# Side-chain changes in a minibinder against a DUF4145 domain-containing protein

A protein surface that mixes nonpolar side chains, charged groups and exposed backbone poses a chemical problem: a binder must cover the oily parts without leaving buried polar groups unpaired. The site examined here, on a DUF4145 domain-containing protein from Verrucomicrobiota, was such a surface. All structures and binding effects were computed with a model rather than measured.

Target sequence: MEDPDFADIVTLICKEDPRFDRKAYDFVRLGLDHAVKELRNKDAARAEKSRHVSGAELLDGLRVYALDQFGPLTHTVLKAWGVTRCTHFGDIVFNLIEYNVFSKTESDQREDFSDIYDFETAFVKPFQPTKRSRPPGTSPSTEVLGAA

Starting 94-residue binder: SLLRVLKKMKKELEKMIKKAKDPEEKRRLKRIKKRVEEFIKVLEKGNASKAVLFKHRKNVAEAFWAAADVIFDPERMDLLVELFEDFVLAAERQ

Modelled complex:
Amino acid sequence: MEDPDFADIVTLICKEDPRFDRKAYDFVRLGLDHAVKELRNKDAARAEKSRHVSGAELLDGLRVYALDQFGPLTHTVLKAWGVTRCTHFGDIVFNLIEYNVFSKTESDQREDFSDIYDFETAFVKPFQPTKRSRPPGTSPSTEVLGAA
Amino acid sequence: SLLRVLKKMKKELEKMIKKAKDPEEKRRLKRIKKRVEEFIKVLEKGNASKAVLFKHRKNVAEAFWAAADVIFDPERMDLLVELFEDFVLAAERQ
């Protein structure tokens, strides 16, 4: 169940910026928490809560998290939320910063949320057949690769 | 409360199944409902391991993915995707 204070904040944000579904804000909050925890686990000497998570690190963490949670429906879900490029993730993060949900020290540069990956490449291509090699005269088959 | 979300989702799936015109879509939606019912039972027992809970989360997700492959009506796809979004977010909060 969603935190009531967070739900009220997201309602205000969506009134001022109607581009993104409220569920996108839940997702980004959960994804940032996950990304910080993953960095802490990988870098035990550097795993502190005060560690800055750069925009690029957050974007890569959000990419992995989205694929883990939504699988082959990731692109469809994000598109339904109005999120179609990395700069949209940045816009959501900075909306949450503006309303004091996130501290600025976690994501202190908006330009760090550039389009470092393309959504088609990140969220569609991993679930498409990589090759359609087959002998002539046989029925087509589709190979479905899991994660890249 | 993942249990509350799953029970609500079961009711919405029942509505979608009743209105489904395509037999394959109906079959796939019934599969989701079955996986949801299994997960509800596991949660109501209250003693499942994290591994068992994760497996049930995957079973439900895979059933949603399979249904999405055969739903071509945009309004019905929007309903399916909305249920899936709610499920994933609720499961992550759990």

The binder initially engaged the target through its third and fourth helices. Trp65, on helix 3, lay against the target's Phe70–Leu73 stretch, which included a short loop. On helix 4, Val81, Phe84 and Val88 together covered target Phe70, Leu73 and Val77, while binder Glu85, Asp86 and Arg93 paired with target Lys23 or Asp26. Each variant was compared with the working design, meaning the best sequence up to that point. All changes were in the binder.

## Variant 1

Trp65→Ala, Glu85→Val and Arg93→Asn together made predicted binding far weaker. Alanine reached only target Pro72, whereas tryptophan had spanned Phe70 to Leu73 and hydrogen-bonded to the Phe70 backbone. Binder Val85 still met target Val77 and Trp81 but lacked glutamate's polar bonds, and Asn93 gave up the salt bridge to target Asp26. The pose shifted, and the loss could not be assigned to any one change.

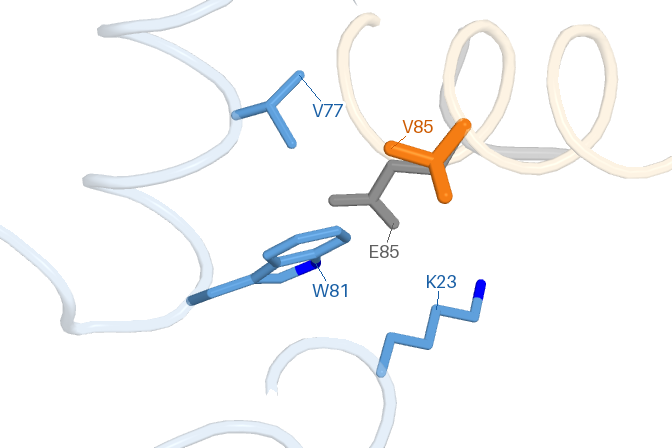
Glu85→Val near target Lys23, Val77 and Trp81, with the old binder laid onto the new pose, the old side chain gray, the new one orange and target residues blue. The close-ups each come from a single predicted structure, whose polar contacts are dashed; some don't hold up in repeat predictions, and the text doesn't count them.

## Variant 2

With Val81→Leu, Phe84→Met and Glu85→Thr, all on helix 4, the binder came out far behind in the prediction. All three positions lost touch with target Val77, and threonine also dropped the bonds to target Lys23 and Trp81. Surrendering polar bonds while also uncovering a nonpolar side chain may have been a poor trade.

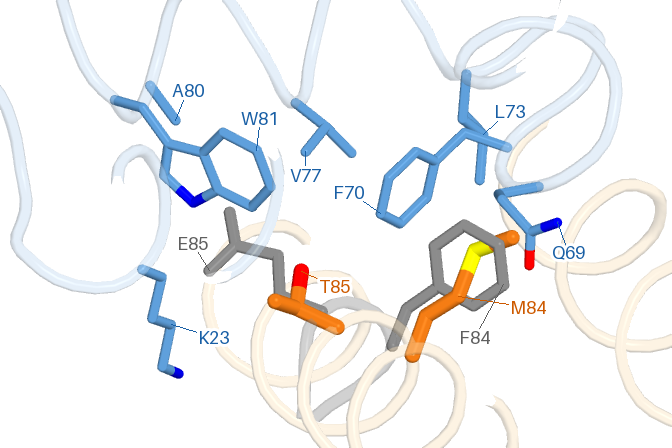
Glu85→Thr and Phe84→Met beside target Lys23, Phe70, Leu73, Val77 and Trp81.

## Variant 3

Pairing Phe84→Trp with Asp86→Leu was predicted to destabilize the complex severely. The binder adopted a different pose, in which Trp84 left target Val77 and lay along Phe70 to Leu73. Uncharged Leu86 could not maintain the salt bridge to target Lys23. Either the bulkier ring or the missing charge could have been responsible.

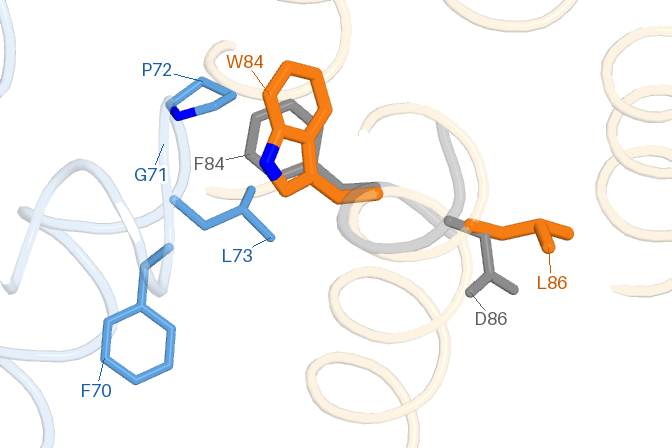
Phe84→Trp and Asp86→Leu with target Phe70 to Leu73, the old binder superimposed on the new pose.

## Variant 4

The modelled interaction got much weaker with Arg4→Met, Phe84→Tyr and Glu92→Asp. Tyr84 hydrogen-bonded to the backbone of target Gln69 but no longer reached Val77, and the shorter Asp92 held target Tyr65 while losing Gln69. Arg4, on helix 1, had only grazed the target. Placing a hydroxyl in a largely nonpolar setting possibly cost more than its new bond returned.

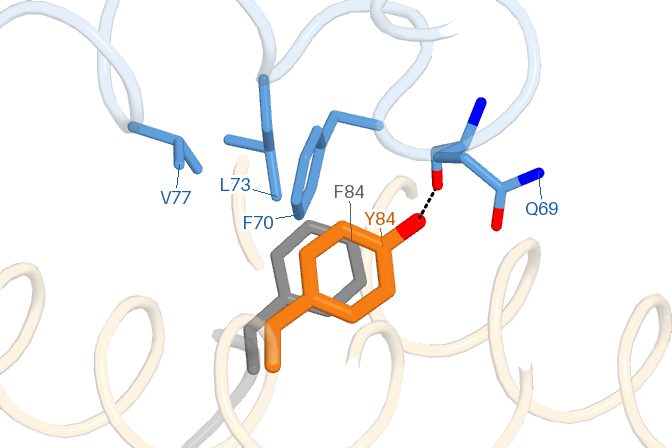
Phe84→Tyr among target Gln69, Phe70, Leu73 and Val77.

## Variant 5

Glu85→Val, Val88→Ile and Glu92→Gly together made predicted binding far stronger. Val85 stayed against target Lys23, Val77 and Trp81 without glutamate's polar bonds, and Ile88 brought a larger side chain to target Gln69 and Phe70. Gly92 relinquished hydrogen bonds to target Tyr65 and Gln69. A less charged face on helix 4 plausibly shed water more easily, although no change was isolated. All three were carried forward into the working design.

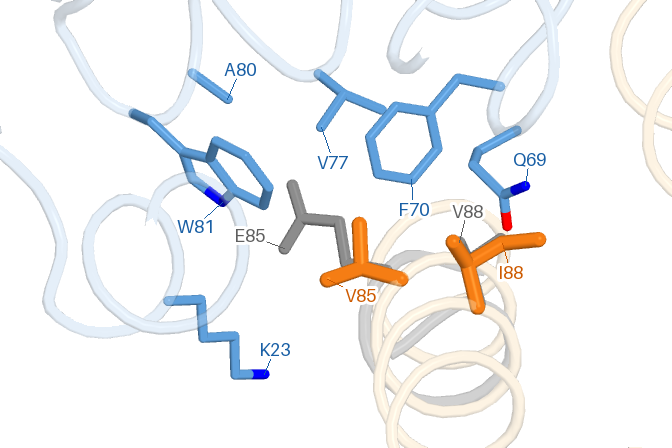
Glu85→Val and Val88→Ile facing target Lys23, Gln69, Phe70, Val77 and Trp81.

## Variant 6

The variant bearing Ala68→Ile and Glu82→Tyr came out behind in the prediction. On helix 3, Ile68 kept alanine's contact with target Leu73 and added Pro72. On helix 4, Glu82 had formed a salt bridge with target Lys23 in the working design, whereas tyrosine merely brushed that lysine. The lost charge pair may have outweighed the added packing.

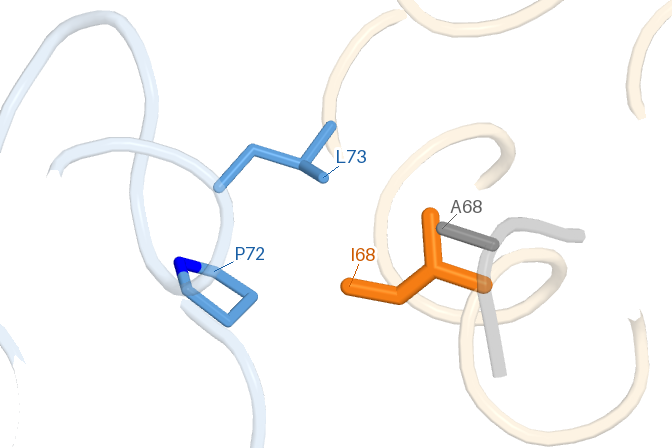
Ala68→Ile next to target Pro72 and Leu73.

## Variant 7

When Trp65→Tyr accompanied Glu82→Tyr, the modelled interaction became much weaker. Tyr65 covered the same target stretch as tryptophan but lacked its hydrogen bond to the Phe70 backbone, and binder position 82 again lost its salt bridge. The larger drop than in variant 6 suggested a role for that backbone bond, although the two variants also differed at position 68.

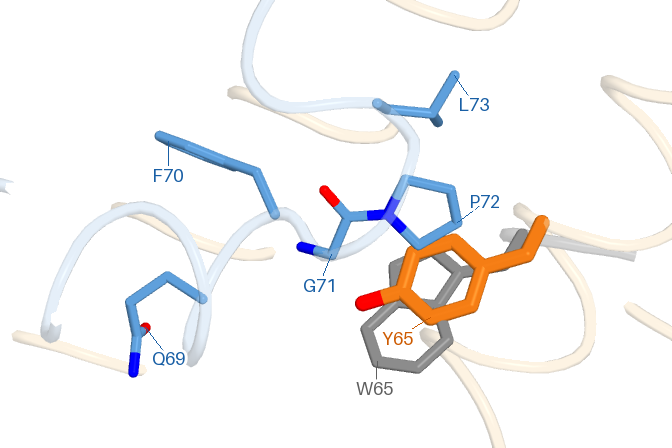
Trp65→Tyr along target Gln69 to Leu73.

## Variant 8

Ser1→Asn, Trp65→Leu and Phe84→Trp were predicted to destabilize the complex greatly. Leu65 touched only target Pro72, and the binder's N-terminus lost a backbone hydrogen bond to target Glu2. Trp84 preserved packing against target Phe70 and Leu73 and gained a bond to the Gln69 backbone. Like alanine, leucine seemed a poor substitute for a broad ring at position 65.

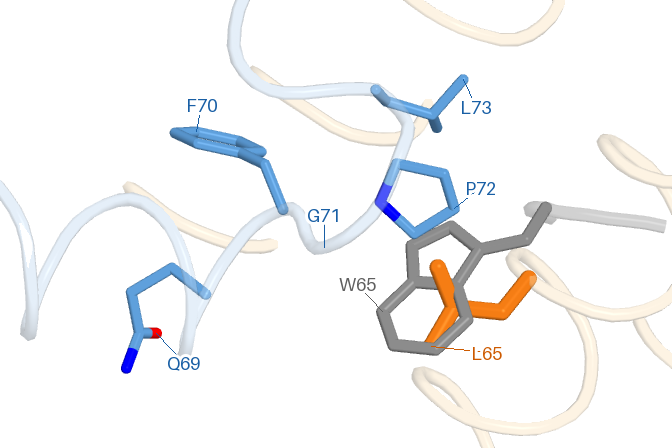
Trp65→Leu beside target Gln69 to Leu73.

## Variant 9

Predicted binding was far weaker after Arg4→Leu, Glu82→Gln and Ile88→Leu. In the working design, Arg4 and Glu82 had formed salt bridges with target Glu2 and Lys23, and Ile88 had rested on target Gln69 and Phe70. Removing both charges was a possible cause, but the variant could not be placed reliably, leaving its contacts unknown.

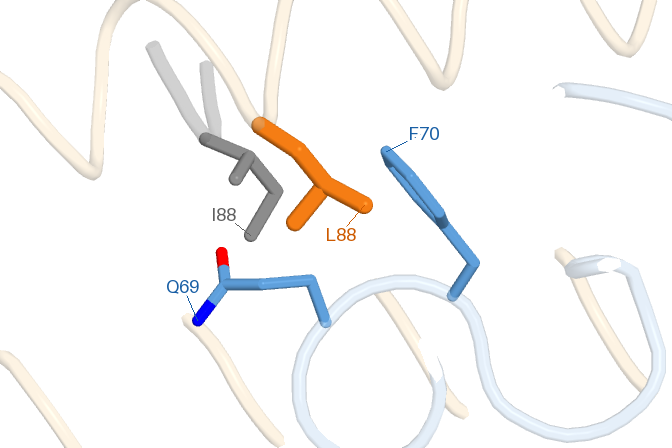
Ile88→Leu with target Gln69 and Phe70.

## Variant 10

Asp86→Glu and Arg93→Glu, both on helix 4, weakened the modelled interaction. Glu86 kept its charge yet lost the salt bridge to target Lys23. The charge reversal at position 93 removed the pairing with target Asp26 and left only glancing contacts with Met1 and Leu30. An acid was probably ill suited to the neighbourhood of target Glu2 and Asp26.

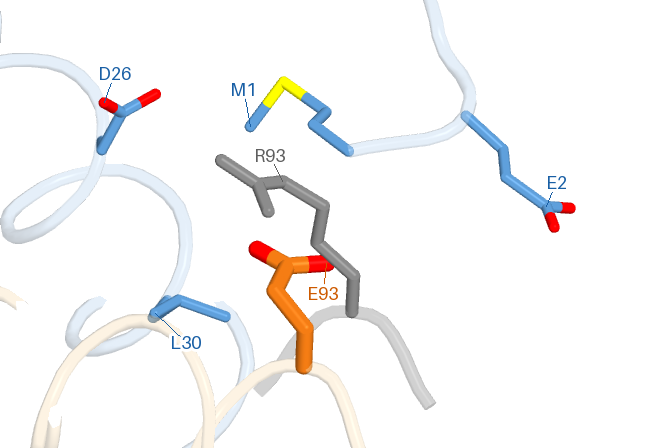
Arg93→Glu near target Met1, Glu2, Asp26 and Leu30.

## Variant 11

Combining Ser1→Arg, Ile88→Phe and Leu89→Arg put the binder far behind in the prediction. No dependable pose emerged, so only the earlier contacts offered clues. Leu89 had lain against target Lys23, Asp26 and Phe27, where arginine might have been repelled by the lysine, and phenylalanine might have crowded the space that Ile88 filled beside target Phe70.

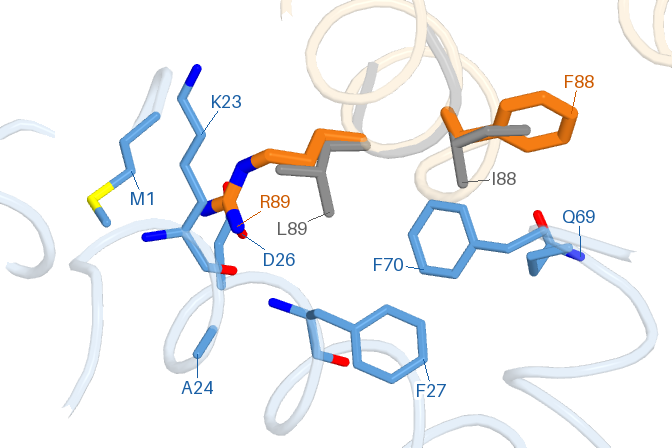
Ile88→Phe and Leu89→Arg, laid onto the earlier design's pose, with target Lys23, Asp26, Phe27, Gln69 and Phe70.

## Variant 12

With Ser1→Asn, Trp65→Val and Val81→His, predicted binding fell steeply. The binder's position was again uncertain. Valine could supply neither tryptophan's flat surface nor its side-chain hydrogen bond, which offered one likely explanation. Binder Val81 had only skimmed target Thr76 and Val77, and Ser1 had bonded to target Glu2 through its backbone.

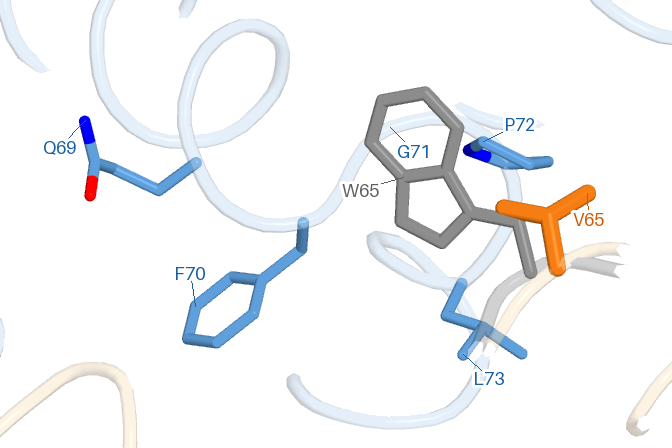
Trp65→Val, placed on the earlier design's pose, beside target Gln69 to Leu73.

## Variant 13

His56→Asn, Phe64→Thr and Ile88→Val left the modelled interaction far weaker. Neither His56 nor Phe64, on helix 3, had made lasting contact with the target, and valine removed just one carbon from the side chain facing target Gln69 and Phe70. The variant had no reliable pose, and the earlier contacts did not explain so large a loss.

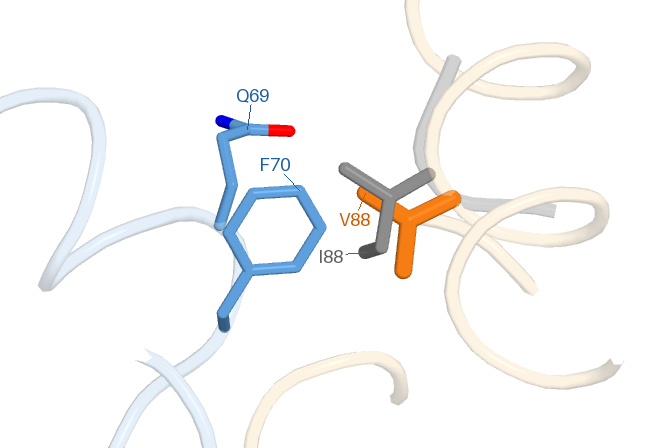
Ile88→Val facing target Gln69 and Phe70.

## Variant 14

Phe54→Glu and Phe64→Thr, both on helix 3, were predicted to stabilize the complex. Neither phenylalanine had engaged the target consistently; nor did Glu54, and Thr64 only grazed target Leu73. Elsewhere, binder Arg57 gained a salt bridge to target Asp68, while Trp65 left target Leu73, reached Asp68 and added a hydrogen bond to the Gln69 backbone. The benefit therefore appeared indirect. Both changes joined the working design.

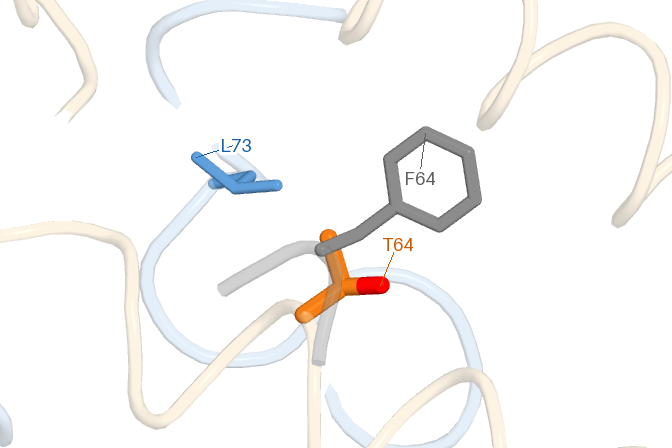
Phe64→Thr near target Leu73.

## Variant 15

Predicted binding was essentially unchanged by Phe84→Leu and Ile88→Val. Leu84 met target Phe70 and Leu73 as phenylalanine had, and Val88 kept target Gln69 and Phe70 while adding Phe27. Smaller nonpolar side chains apparently sufficed as a pair, which argued against blaming Val88 alone for variant 13. Neither change was adopted.

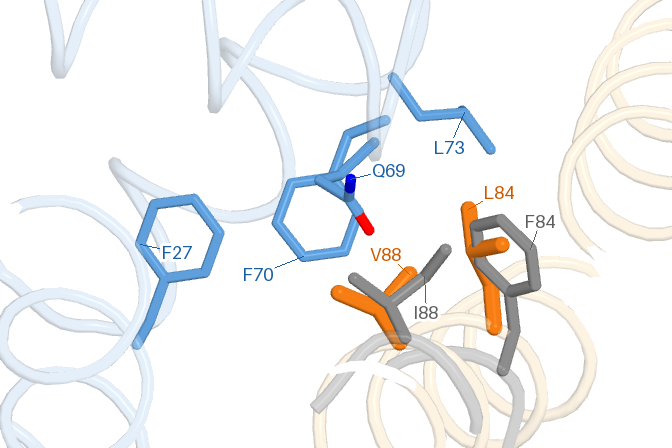
Phe84→Leu and Ile88→Val with target Phe27, Gln69, Phe70 and Leu73, the old binder overlaid on the new pose.

## Variant 16

A binder with Trp65→His, Met77→Val and Val85→Met came out behind in the prediction. Histidine kept the hydrogen bond to the backbone of target Phe70 but lost Asp68, Gln69 and Gly71. In the binder loop preceding helix 4, valine gave up methionine's packing against target Val77 and Ala80, and binder Met85 no longer touched target Phe70. Thinner coverage at several points plausibly added up.

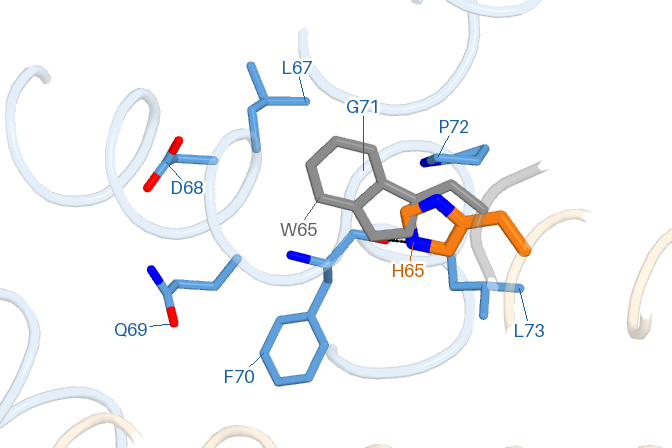
Trp65→His alongside target Leu67 to Leu73.

## Variant 17

Trp65→Tyr and Pro74→Lys left the modelled interaction about level. Tyr65 covered target Phe70 to Leu73 and hydrogen-bonded to the backbone of Gly71 instead of Gln69 and Phe70. In the binder loop, Lys74 lost the backbone bond to target Thr76. Tyrosine may have been tolerated because it found a backbone partner, unlike in variant 7, though the surrounding sequence also differed. The working design was retained.

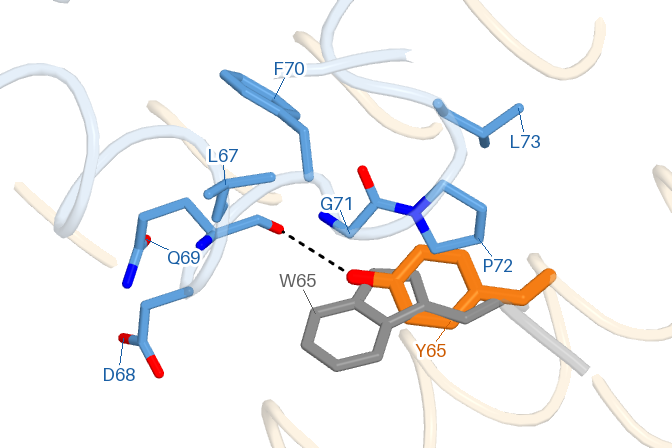
Trp65→Tyr against target Leu67 to Leu73.

## The resulting design and what the target favored

Variant 14 was the best overall and came out far ahead of the starting binder in the prediction. It carried Phe54→Glu, Phe64→Thr, Glu85→Val, Val88→Ile and Glu92→Gly, and its interface was modelled with confidence.

Final sequence: SLLRVLKKMKKELEKMIKKAKDPEEKRRLKRIKKRVEEFIKVLEKGNASKAVLEKHRKNVAEATWAAADVIFDPERMDLLVELFVDFILAAGRQ

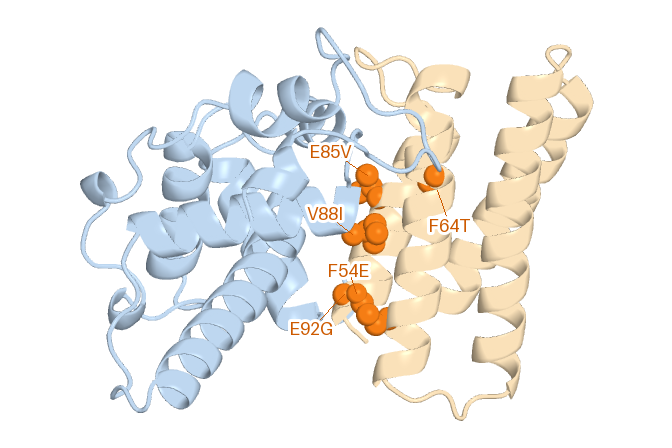
The whole final complex, with the target pale blue, the binder pale orange and side chains that differ from the start as orange spheres.

The predictions favored a large aromatic side chain at binder position 65 that could both cover the target's Gly71–Pro72 loop and hydrogen-bond to nearby backbone. Tryptophan did so, as did tyrosine in one setting. They also favored a nonpolar face on helix 4, with Phe84, Val85, Ile88 and Leu89 covering target Phe27, Phe70, Leu73, Val77 and Trp81. Leucine at 84 with valine at 88 served about as well, and the large gain came when both Glu85 and Glu92 were replaced alongside Val88→Ile. Binder Met77 extended the nonpolar surface to target Ala80.

Around this core, the favored design matched charges: binder Arg57 and Lys58 with target Asp68, Glu75 with target Lys79, Asp86 with target Lys23, and Arg93 with target Asp26. Because changes always came in groups, the cautions remained inferences. The predictions disfavored variants with aliphatic side chains at 65, tryptophan or tyrosine at 84, uncharged residues at 82, or changes that broke the salt bridges at 86 and 93.